User: What chemical problem does this site on the DUF2693 domain-containing protein from Cytophagales pose for an antibody Fv?

Target: MKRQLFHLAHSLRATGLSMADALKRAWQTIKLKAQMLVTPTRFTYVKEDGSERTAIGYYGAAPVVEGGKAENLASLAIRYFDTEVNGWRSFRADRLVIG

Starting Fv: VH: QVQLVQSGAEVKKPGASVKVSCKASGYTFTDYYMNWVRQAPRQGLEWMGMINPEDGTTRYAQKFKDRVTMTRDTSTSTVYMELSSLRSEDTAVYYCARSLFEHFPHSIAYWGQGTLVTVSS VL: DIVMTQTPLSLSVTPGQPASISCRSSESKKADDEVFAVYWYLHKPGQPPQLLIYLNDMLFSGVPDRFSGSGSGTDFTLKISRVEAEDVGVYYCMQSGRLPFTFGGGTKVEIK

In silico complex, binder last:
């Protein structure tokens, strides 16, 4: 948990955020991912074209990856299942709307 | 352990129907979609449709829509696939296959052992 | 329906050597935030198909780490870093981005 937080915060800081803002955003992203593993969760992000999208995302009791492909703790790309369109989507942690 | 145990092989004549069962164990039956996939001899895999065991709603591939019926019995944790108006090209191994993610359909992870259905005159 | 074109049709591989299997979809994502999901399966004779890779590049639980997946757009790849005797069988890709789910034609992997 702490290692994931600091790796993601470091990636977020590279986008121009202060360390404090990067840590705040990293924590909100990790909480959202964890909540989506348990229950459908409403959140908003800015798409690449600049538009906002509010989604209800879920990940369910999906198997955790073991061995083989190493988890990229610094990745800004977050995949989720969108329950309103019944399809997989992704958002970027640096474009998540927080607060 | 997720287990999907299917009913045994069947031999049918053209025009008949077949009903294949798939009994699930090792997980909460109503939390995951169940798919049916078939493989004809020397052919690839073909998705037929799926059922949500929670409420019994179904989605069928257009090719099978008029001939396939999928049902479930939550008291026995069993899904069924019935294919009617059988033709020789329906000779195949039929698999039930559970989704990967609970409550969401768009995946296939665990497969039953398969049921050979032979249609011959 | 989305066509998944799988190549090669067969591979004969010396044990310990790498293998690569390609799958190309006839359609791609329609929104910039869509994930076009591809899954990879191994079908051994006398066994049900088994899941190897989900969501393009996620290794399924219990699958050896010599398997990896990648892809974007319309091109998706399964790689085996060192082929072993137990890897023999027919490999299939499947897309679940659109209904109906559709499979590639299969790639038979053999040991030479």
């Amino acid at each position: 948990m702490k290692r994931q937080l600091f790796h993601l915060a470091h990636s977020l800081r590279a986008t121009g955020l202060s360390m404090a803002d990067a840590l705040k955003r990293a924590w909100q992203t990790i909480k959202l991912k964890a909540q989506m593993l348990v229950t459908p969760t409403r959140f908003t992000y800015v798409k690449e074209d600049g538009s906002e999208r509010t989604a209800i995302g879920y990940y369910g009791a999906a198997p955790v990856v073991e061995g083989g492909k190493a988890e990229n703790l610094a990745s800004l790309a977050i995949r989720y299942f969108d329950t309103e369109v019944n399809g997989w989507r992704s958002f970027r942690a640096d474009r998540l709307v927080i607060g | 352990q997720v287990q999907l145990v299917q009913s045994g092989a069947e031999v049918k004549k053209p025009g008949a129907s077949v009903k294949v069962s798939c009994k699930a164990s090792g997980y909460t039956f109503t939390d995951y979609y169940m798919n049916w996939v078939r493989q004809a001899p020397r052919q690839g895999l073909e998705w037929m449709g799926m059922i949500n065991p929670e409420d019994g709603t179904t989605r069928y591939a257009q090719k099978f829509k008029d001939r396939v019926t999928m049902t479930r019995d939550t008291s026995t944790s069993t899904v069924y696939m019935e294919l009617s108006s059988l033709r020789s090209e329906d000779t195949a191994v039929y698999y039930c296959a559970r989704s990967l993610f609970e409550h969401f359909p768009h995946s296939i992870a665990y497969w039953g052992q398969g049921t050979l259905v032979t249609v011959s005159s | 329906d989305i066509v998944m074109t799988q190549t090669p049709l067969s591979l004969s591989v010396t044990p310990g050597q790498p293998a690569s299997i390609s799958c190309r979809s006839s359609e791609s994502k329609k929104a910039d935030d869509e994930v076009f999901a591809v899954y990879w399966y191994l079908h051994k004779p006398g066994q049900p198909p088994q899941l190897l890779i989900y969501l393009n590049d996620m290794l399924f639980s219990g699958v050896p780490d010599r398997f990896s997946g990648s892809g974007s757009g319309t091109d998706f790849t399964l790689k085996i870093s060192r082929v072993e005797a137990e890897d023999v069988g027919v490999y299939y890709c499947m897309q679940s981005g659109r209904l109906p789910f559709t499979f590639g034609g299969g790639t038979k992997v053999e040991i030479k």

Model: A binder must accommodate charged side chains, aromatic rings and exposed backbone across neighbouring strands and loops, compensating for the water it displaces from polar groups. Every structure and binding effect here is a computational judgement, with nothing measured. Numbering is sequential along each chain, and the template is the best design so far, initially the starting Fv.

User: Is binding gained or reduced with heavy-chain phenylalanine 101 to tyrosine and glutamate 102 to aspartate?

Model: Neither; predicted binding is about the same. Heavy-chain Tyr101 still meets target Trp88 but leaves Ala62, while heavy-chain Asp102 stays peripheral. The pose shifts, exchanging some heavy-chain packing for a light-chain contact with target Lys69. The template stays.

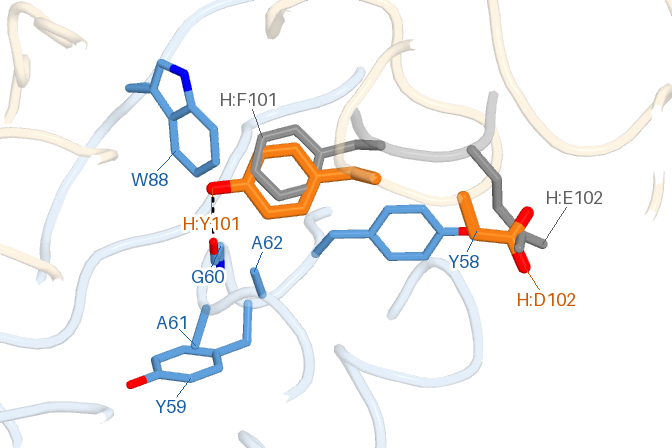
Heavy-chain phenylalanine 101 to tyrosine and glutamate 102 to aspartate near target Tyr58, Ala62 and Trp88, with old side chains gray, new ones orange and target residues blue. Only one of the repeated predictions is pictured each time, with dashes for its possible hydrogen bonds; the discussion ignores those that don't recur across predictions.

User: Would light-chain glutamate 34 to valine with leucine 59 to alanine raise or lower binding?

Model: Lower it, the prediction says. In the template, light-chain Glu34 grazes target Trp88 and Arg89, and light-chain Leu59 rests against target Gly68. The variant has no reliable placement, and the two effects cannot be separated.

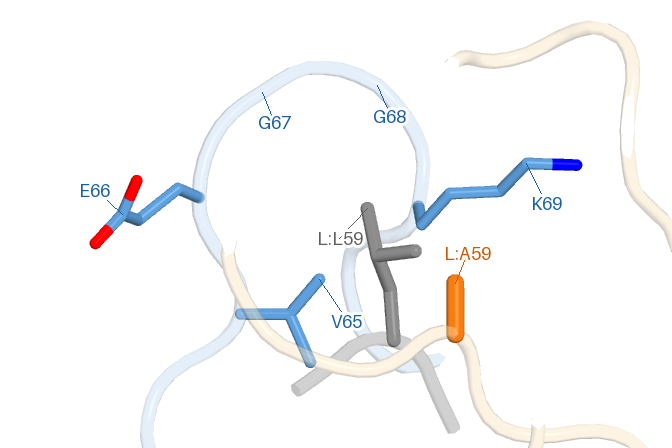
Light-chain leucine 59 to alanine near target Gly67, Gly68 and Lys69.

User: Would the Fv bind better or worse after light-chain aspartate 33 to isoleucine and tyrosine 39 to valine?

Model: Worse, as modelled. Light-chain Asp33 forms a salt bridge with target Arg89 and hydrogen-bonds to Tyr45, while light-chain Tyr39 skims target Trp88. Isoleucine's side chain can make neither polar interaction, a plausible cost, though the new pose is uncertain.

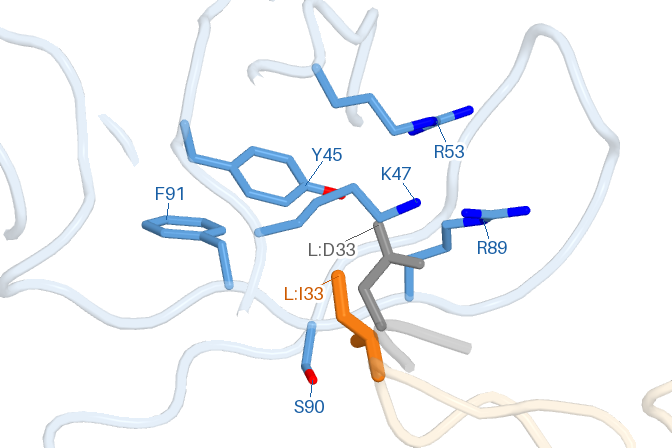
Light-chain aspartate 33 to isoleucine, overlaid on the template's pose near target Tyr45, Lys47 and Arg89.

User: Do light-chain aspartate 33 to methionine and tyrosine 39 to methionine make a better binder?

Model: No, a worse one by prediction, with no dependable pose. Methionine is flexible, but it cannot supply the charge that pairs with target Arg89. Losing the light-chain Tyr39 ring may also matter.

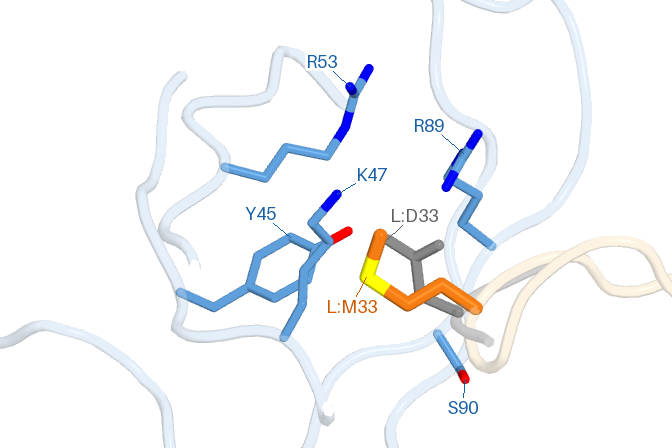
Light-chain aspartate 33 to methionine near target Tyr45, Arg89 and Ser90.

User: Is light-chain aspartate 57 to phenylalanine an upgrade over the template?

Model: No, it's a predicted downgrade. The aspartate pairs with target Lys69 and Arg79. The new contacts are unresolved, but a bulky neutral ring would presumably leave those positive charges without their partner.

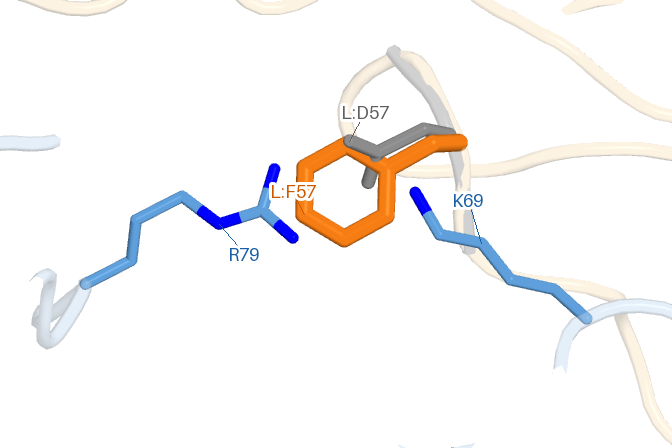
Light-chain aspartate 57 to phenylalanine, overlaid on the template's pose near target Lys69 and Arg79.

User: Is binding gained or reduced with light-chain aspartate 57 to glutamate?

Model: Reduced, in the prediction, and the pose is again uncertain. Glutamate keeps the charge but adds a methylene group. Together with the phenylalanine result, this suggests that pairing with target Lys69 and Arg79 depends on aspartate's short reach.

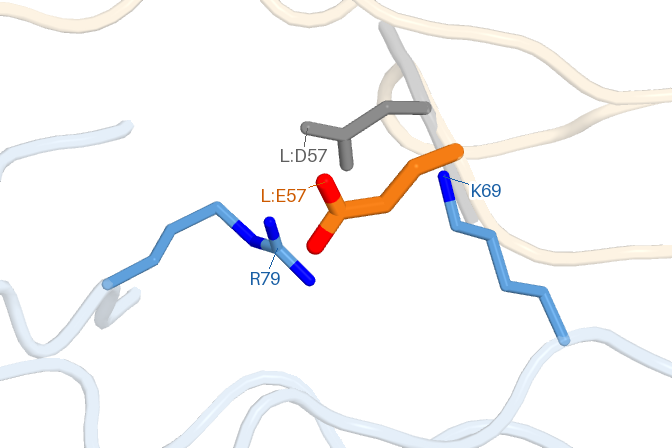
Light-chain aspartate 57 to glutamate near target Lys69 and Arg79.

User: Would heavy-chain phenylalanine 101 to tyrosine with light-chain valine 35 to glutamine raise or lower binding?

Model: They are expected to lower it. Heavy-chain Phe101 contacts target Ala62 and Trp88. Light-chain Val35 nestles among target Arg79, Trp88 and Arg89, pairing backbones with Trp88. Longer, polar glutamine may fit poorly there, but it is not tested alone and no trustworthy pose emerges.

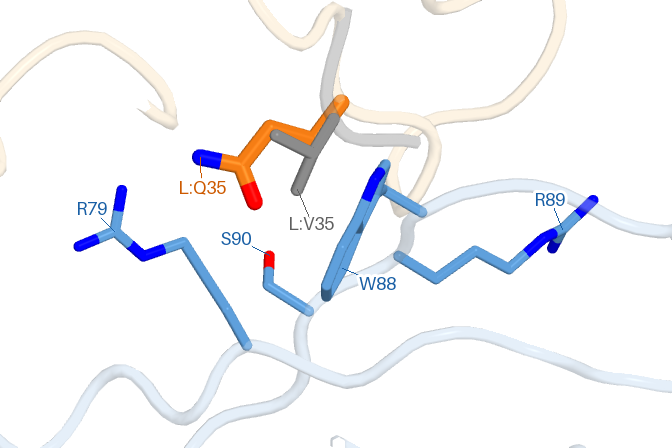
Light-chain valine 35 to glutamine near target Arg79, Trp88 and Arg89.

User: Would binding be better or worse after heavy-chain phenylalanine 104 to serine and light-chain tyrosine 39 to arginine?

Model: Worse, as computed. Heavy-chain Phe104 covers target Tyr58, Phe81 and Thr83, which small, polar serine could hardly do. The arginine also brings charge near target Trp88. Without a settled pose, either explanation remains possible.

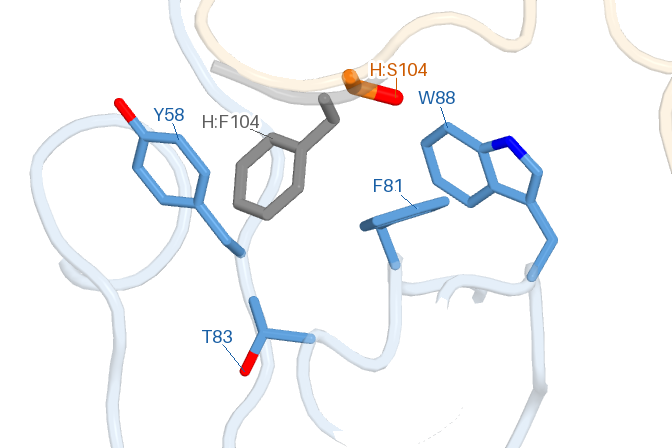
Heavy-chain phenylalanine 104 to serine, overlaid on the template's pose near target Tyr58, Phe81 and Thr83.

User: Does heavy-chain histidine 103 to leucine make a better binder?

Model: No, it's predicted to be worse. The histidine lies against target Tyr58, and its flat, polar ring may suit that neighbour better than branched leucine. The variant cannot be placed reliably, and the starting Fv remains the template.

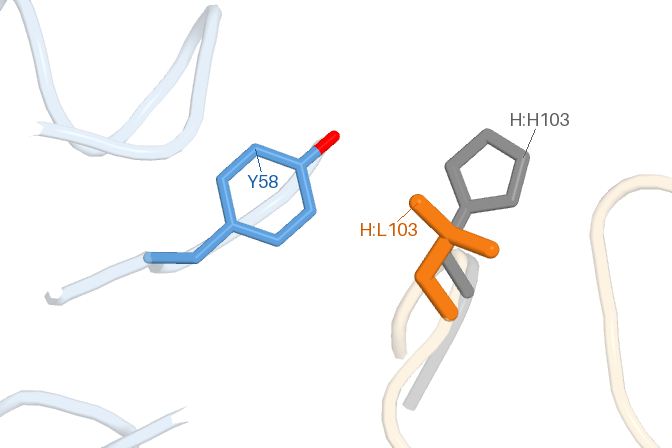
Heavy-chain histidine 103 to leucine, overlaid on the template's pose near target Tyr58.

User: Is light-chain glycine 97 to alanine an upgrade?

Model: Yes, a predicted upgrade, and it enters the template. Neither residue holds a steady target contact from this CDR-L3 position, and heavy-chain Leu100 loses its packing against target Pro63. The contacts don't explain the gain; alanine might stiffen the loop.

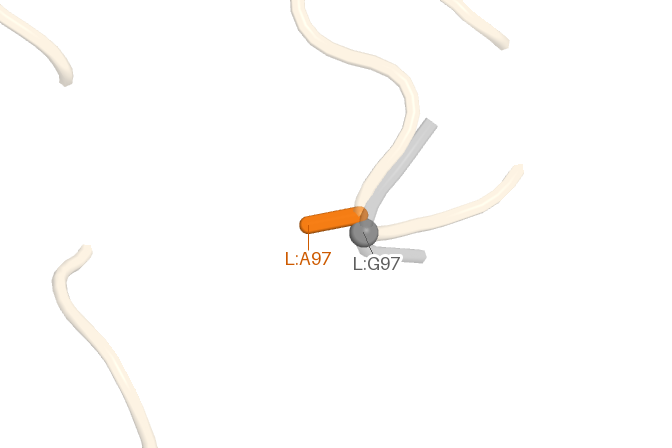
Light-chain glycine 97 to alanine, with no target residue near enough to draw.

User: Is binding gained or reduced with heavy-chain phenylalanine 101 to leucine and light-chain alanine 31 to aspartate?

Model: Gained, by prediction, and both carry forward. Where the alanine only brushes target Arg89, light-chain Asp31 forms salt bridges with target Lys47, Arg53 and Arg89. Light-chain Asp33 also gains a bridge to target Arg53, although light-chain Asp32 loses one to Lys47. The heavy-chain replacement trades target Ala62 and Trp88 for Val64. Better charge matching is plausible, but the credit belongs to the pair.

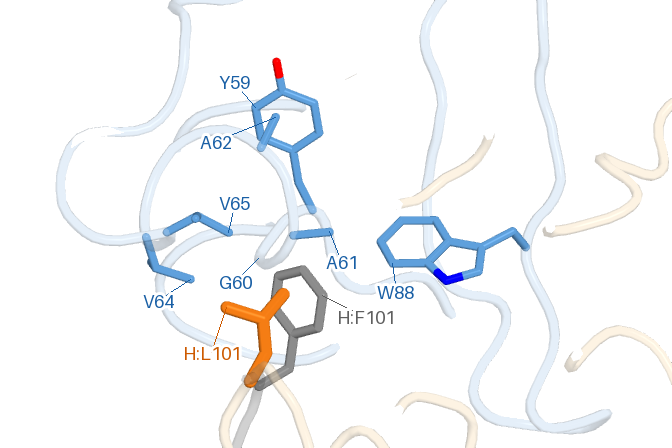
Heavy-chain phenylalanine 101 to leucine near target Ala62, Val64 and Trp88.

User: Would heavy-chain phenylalanine 104 to valine with light-chain serine 96 to alanine raise or lower binding?

Model: Raise it, the prediction says, so both join the template. Heavy-chain Phe104 by now contacts only target Phe81, whereas valine meets Tyr58, Phe81 and Trp88. Heavy-chain His103 gains packing with target Tyr58, and heavy-chain His106 gains target Phe81 and a backbone hydrogen bond to Trp88, though some contacts elsewhere lapse. Light-chain position 96 goes from no steady contact to grazing target Trp88. A compact hydrophobic residue may let CDR-H3 settle closer, but neither replacement is isolated.

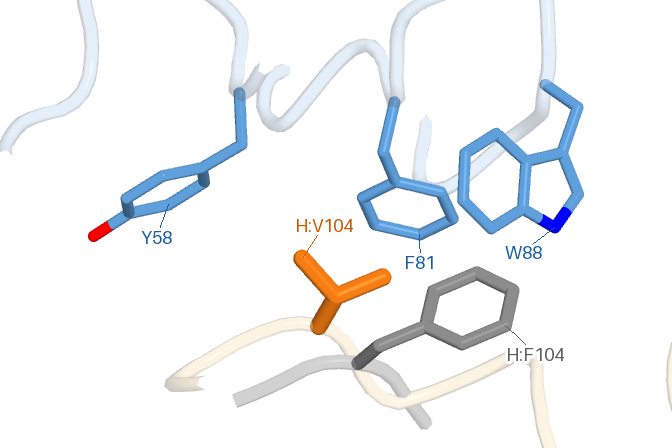
Heavy-chain phenylalanine 104 to valine near target Tyr58, Phe81 and Trp88.

User: Would the Fv bind better or worse after light-chain serine 61 to glutamine?

Model: Neither; modelled binding is similar, so serine stays. It scarcely reaches target Glu66, while glutamine leans on target Val65, apparently adding little.

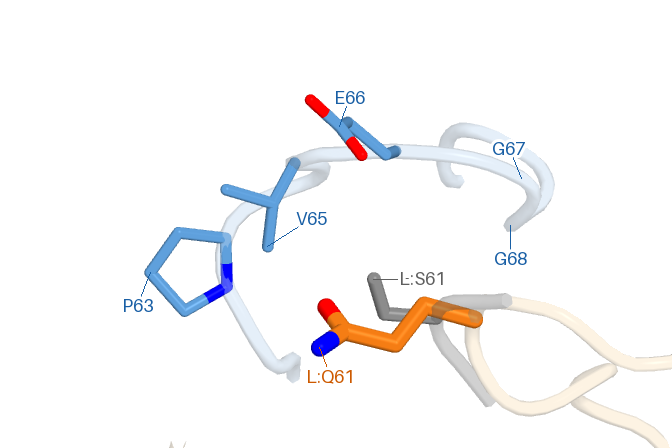
Light-chain serine 61 to glutamine near target Val65 and Glu66.

User: Do light-chain aspartate 33 to phenylalanine and tyrosine 54 to asparagine make a better binder?

Model: No, a far worse one, as predicted. Light-chain Phe33 keeps the packing against target Tyr45 and Lys47 and the backbone pairing with Ser90, but loses the Tyr45 hydrogen bond and the salt bridges to Arg53 and Arg89. Light-chain Asp31 loses its bridges too, and light-chain Asn54 lacks tyrosine's hydrogen bond to the target Ala62 backbone. Packing seems unable to replace this polar network.

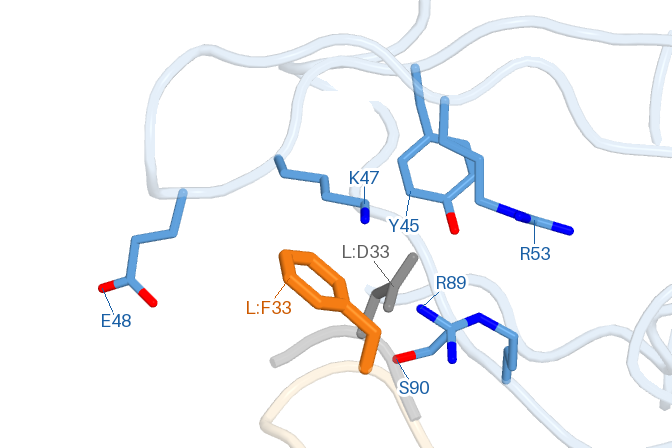
Light-chain aspartate 33 to phenylalanine near target Tyr45, Lys47, Arg53 and Arg89.

User: Is light-chain aspartate 31 to asparagine with glutamate 34 to phenylalanine an upgrade?

Model: No, a computed downgrade. Asparagine gives up the salt bridges to target Lys47 and Arg53, while phenylalanine, like the glutamate, only skirts target Trp88. Removing two negative charges beside a basic patch may be the cost.

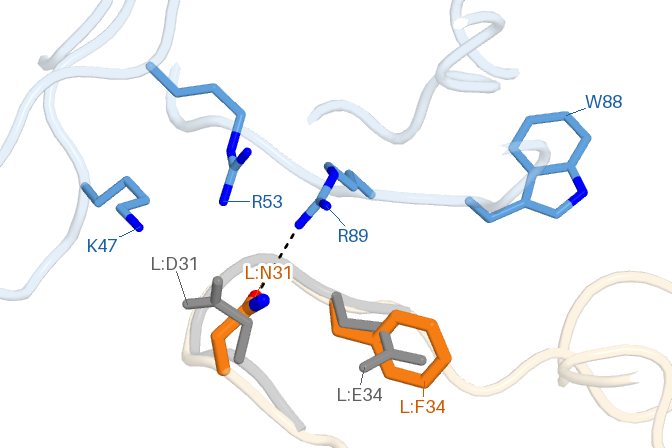
Light-chain aspartate 31 to asparagine and glutamate 34 to phenylalanine near target Lys47, Arg53, Trp88 and Arg89.

User: Is binding gained or reduced with heavy-chain glutamate 102 to valine and light-chain aspartate 31 to glutamine?

Model: Neither; the prediction is about level, and the template stays. Heavy-chain position 102 hardly meets target Tyr58 either way. Light-chain Gln31 loses the bridges to target Lys47 and Arg53 but lies against Arg89, and light-chain Leu59 gains backbone pairing with target Lys69. These may compensate, so a charge at light-chain 31 appears dispensable here.

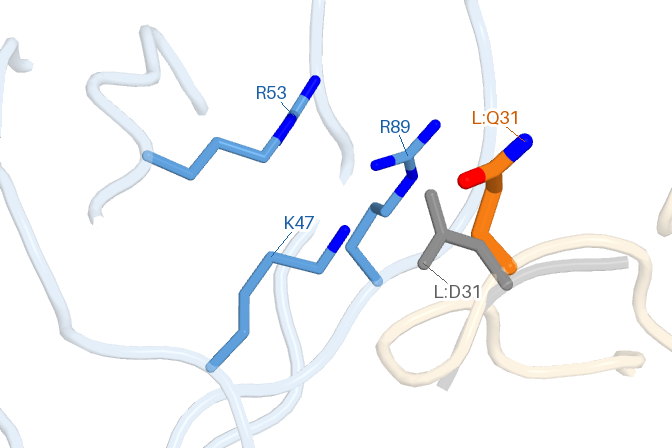
Light-chain aspartate 31 to glutamine near target Lys47, Arg53 and Arg89.

User: Would heavy-chain leucine 101 to aspartate with light-chain leucine 55 to isoleucine raise or lower binding?

Model: Neither is expected, and the pair is not kept. The aspartate retains target Gly60 and swaps Ala62 packing for a hydrogen bond to the Ala61 backbone. The isoleucine retains target Trp88 and the backbone bond to Arg79, trading Gly60 packing for Ala61 and Arg79. The exchanges seem to balance.

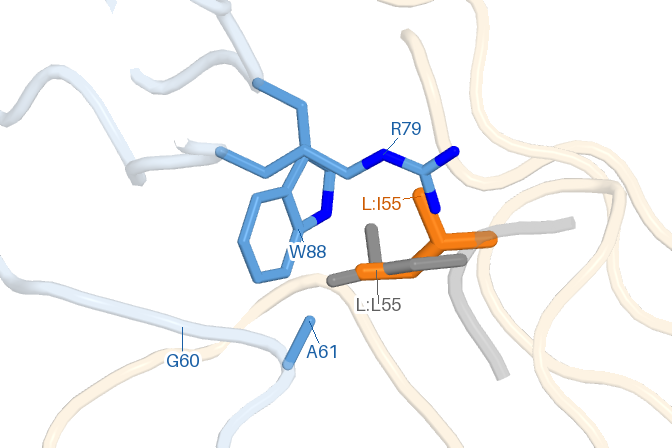
Light-chain leucine 55 to isoleucine near target Gly60, Ala61, Arg79 and Trp88.

User: Would binding be better or worse after light-chain tyrosine 54 to arginine?

Model: Neither; predicted binding is similar, so tyrosine stays. Arginine preserves this framework position's hydrogen bond to the target Ala62 backbone and adds one to Gly60. Either long donor appears adequate.

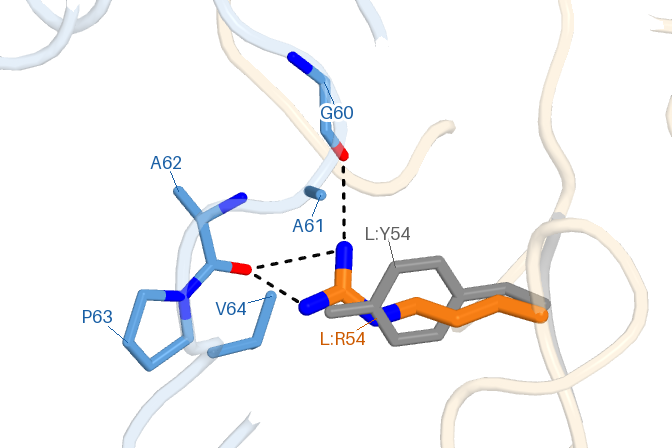
Light-chain tyrosine 54 to arginine near target Gly60, Ala61 and Ala62.

User: Which design ranks best overall, and what does this target want?

Model: The best carries heavy-chain Leu101 and Val104 with light-chain Asp31, Ala96 and Ala97. Its predicted binding is far better than the starting Fv's, and its interface is modelled with confidence.

Final Fv: VH: QVQLVQSGAEVKKPGASVKVSCKASGYTFTDYYMNWVRQAPRQGLEWMGMINPEDGTTRYAQKFKDRVTMTRDTSTSTVYMELSSLRSEDTAVYYCARSLLEHVPHSIAYWGQGTLVTVSS VL: DIVMTQTPLSLSVTPGQPASISCRSSESKKDDDEVFAVYWYLHKPGQPPQLLIYLNDMLFSGVPDRFSGSGSGTDFTLKISRVEAEDVGVYYCMQAARLPFTFGGGTKVEIK

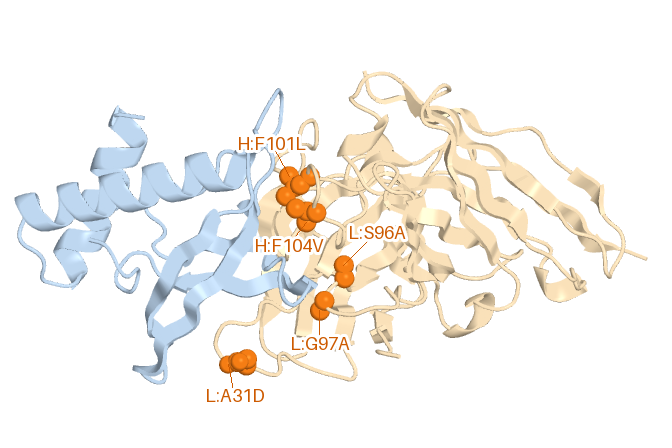
The whole final complex, with the target pale blue, the binder pale orange and side chains that differ from the start as orange spheres.

The predictions favor an acidic CDR-L1 facing target Lys47, Arg53 and Arg89, centred on light-chain Asp33, with some latitude at light-chain 31. They also favor light-chain Val35 against target Trp88, and the short acid of light-chain Asp57 beside target Arg79.

Over target Tyr58, Phe81 and Trp88, the preferred arrangement is compact, hydrophobic heavy-chain Val104 among His103, Pro105 and His106. Alanines at light-chain 96 and 97 may help indirectly. Heavy-chain 101 and 102 and light-chain 61 look more permissive, while light-chain 54 seems to suit a donor that reaches the target backbone.

The predictions argue against enlarging light-chain Asp57 or putting leucine at heavy-chain 103. Less directly, from paired replacements, they disfavor hydrophobic residues at light-chain 33, glutamine at light-chain 35, serine at heavy-chain 104 and the loss of light-chain Tyr39.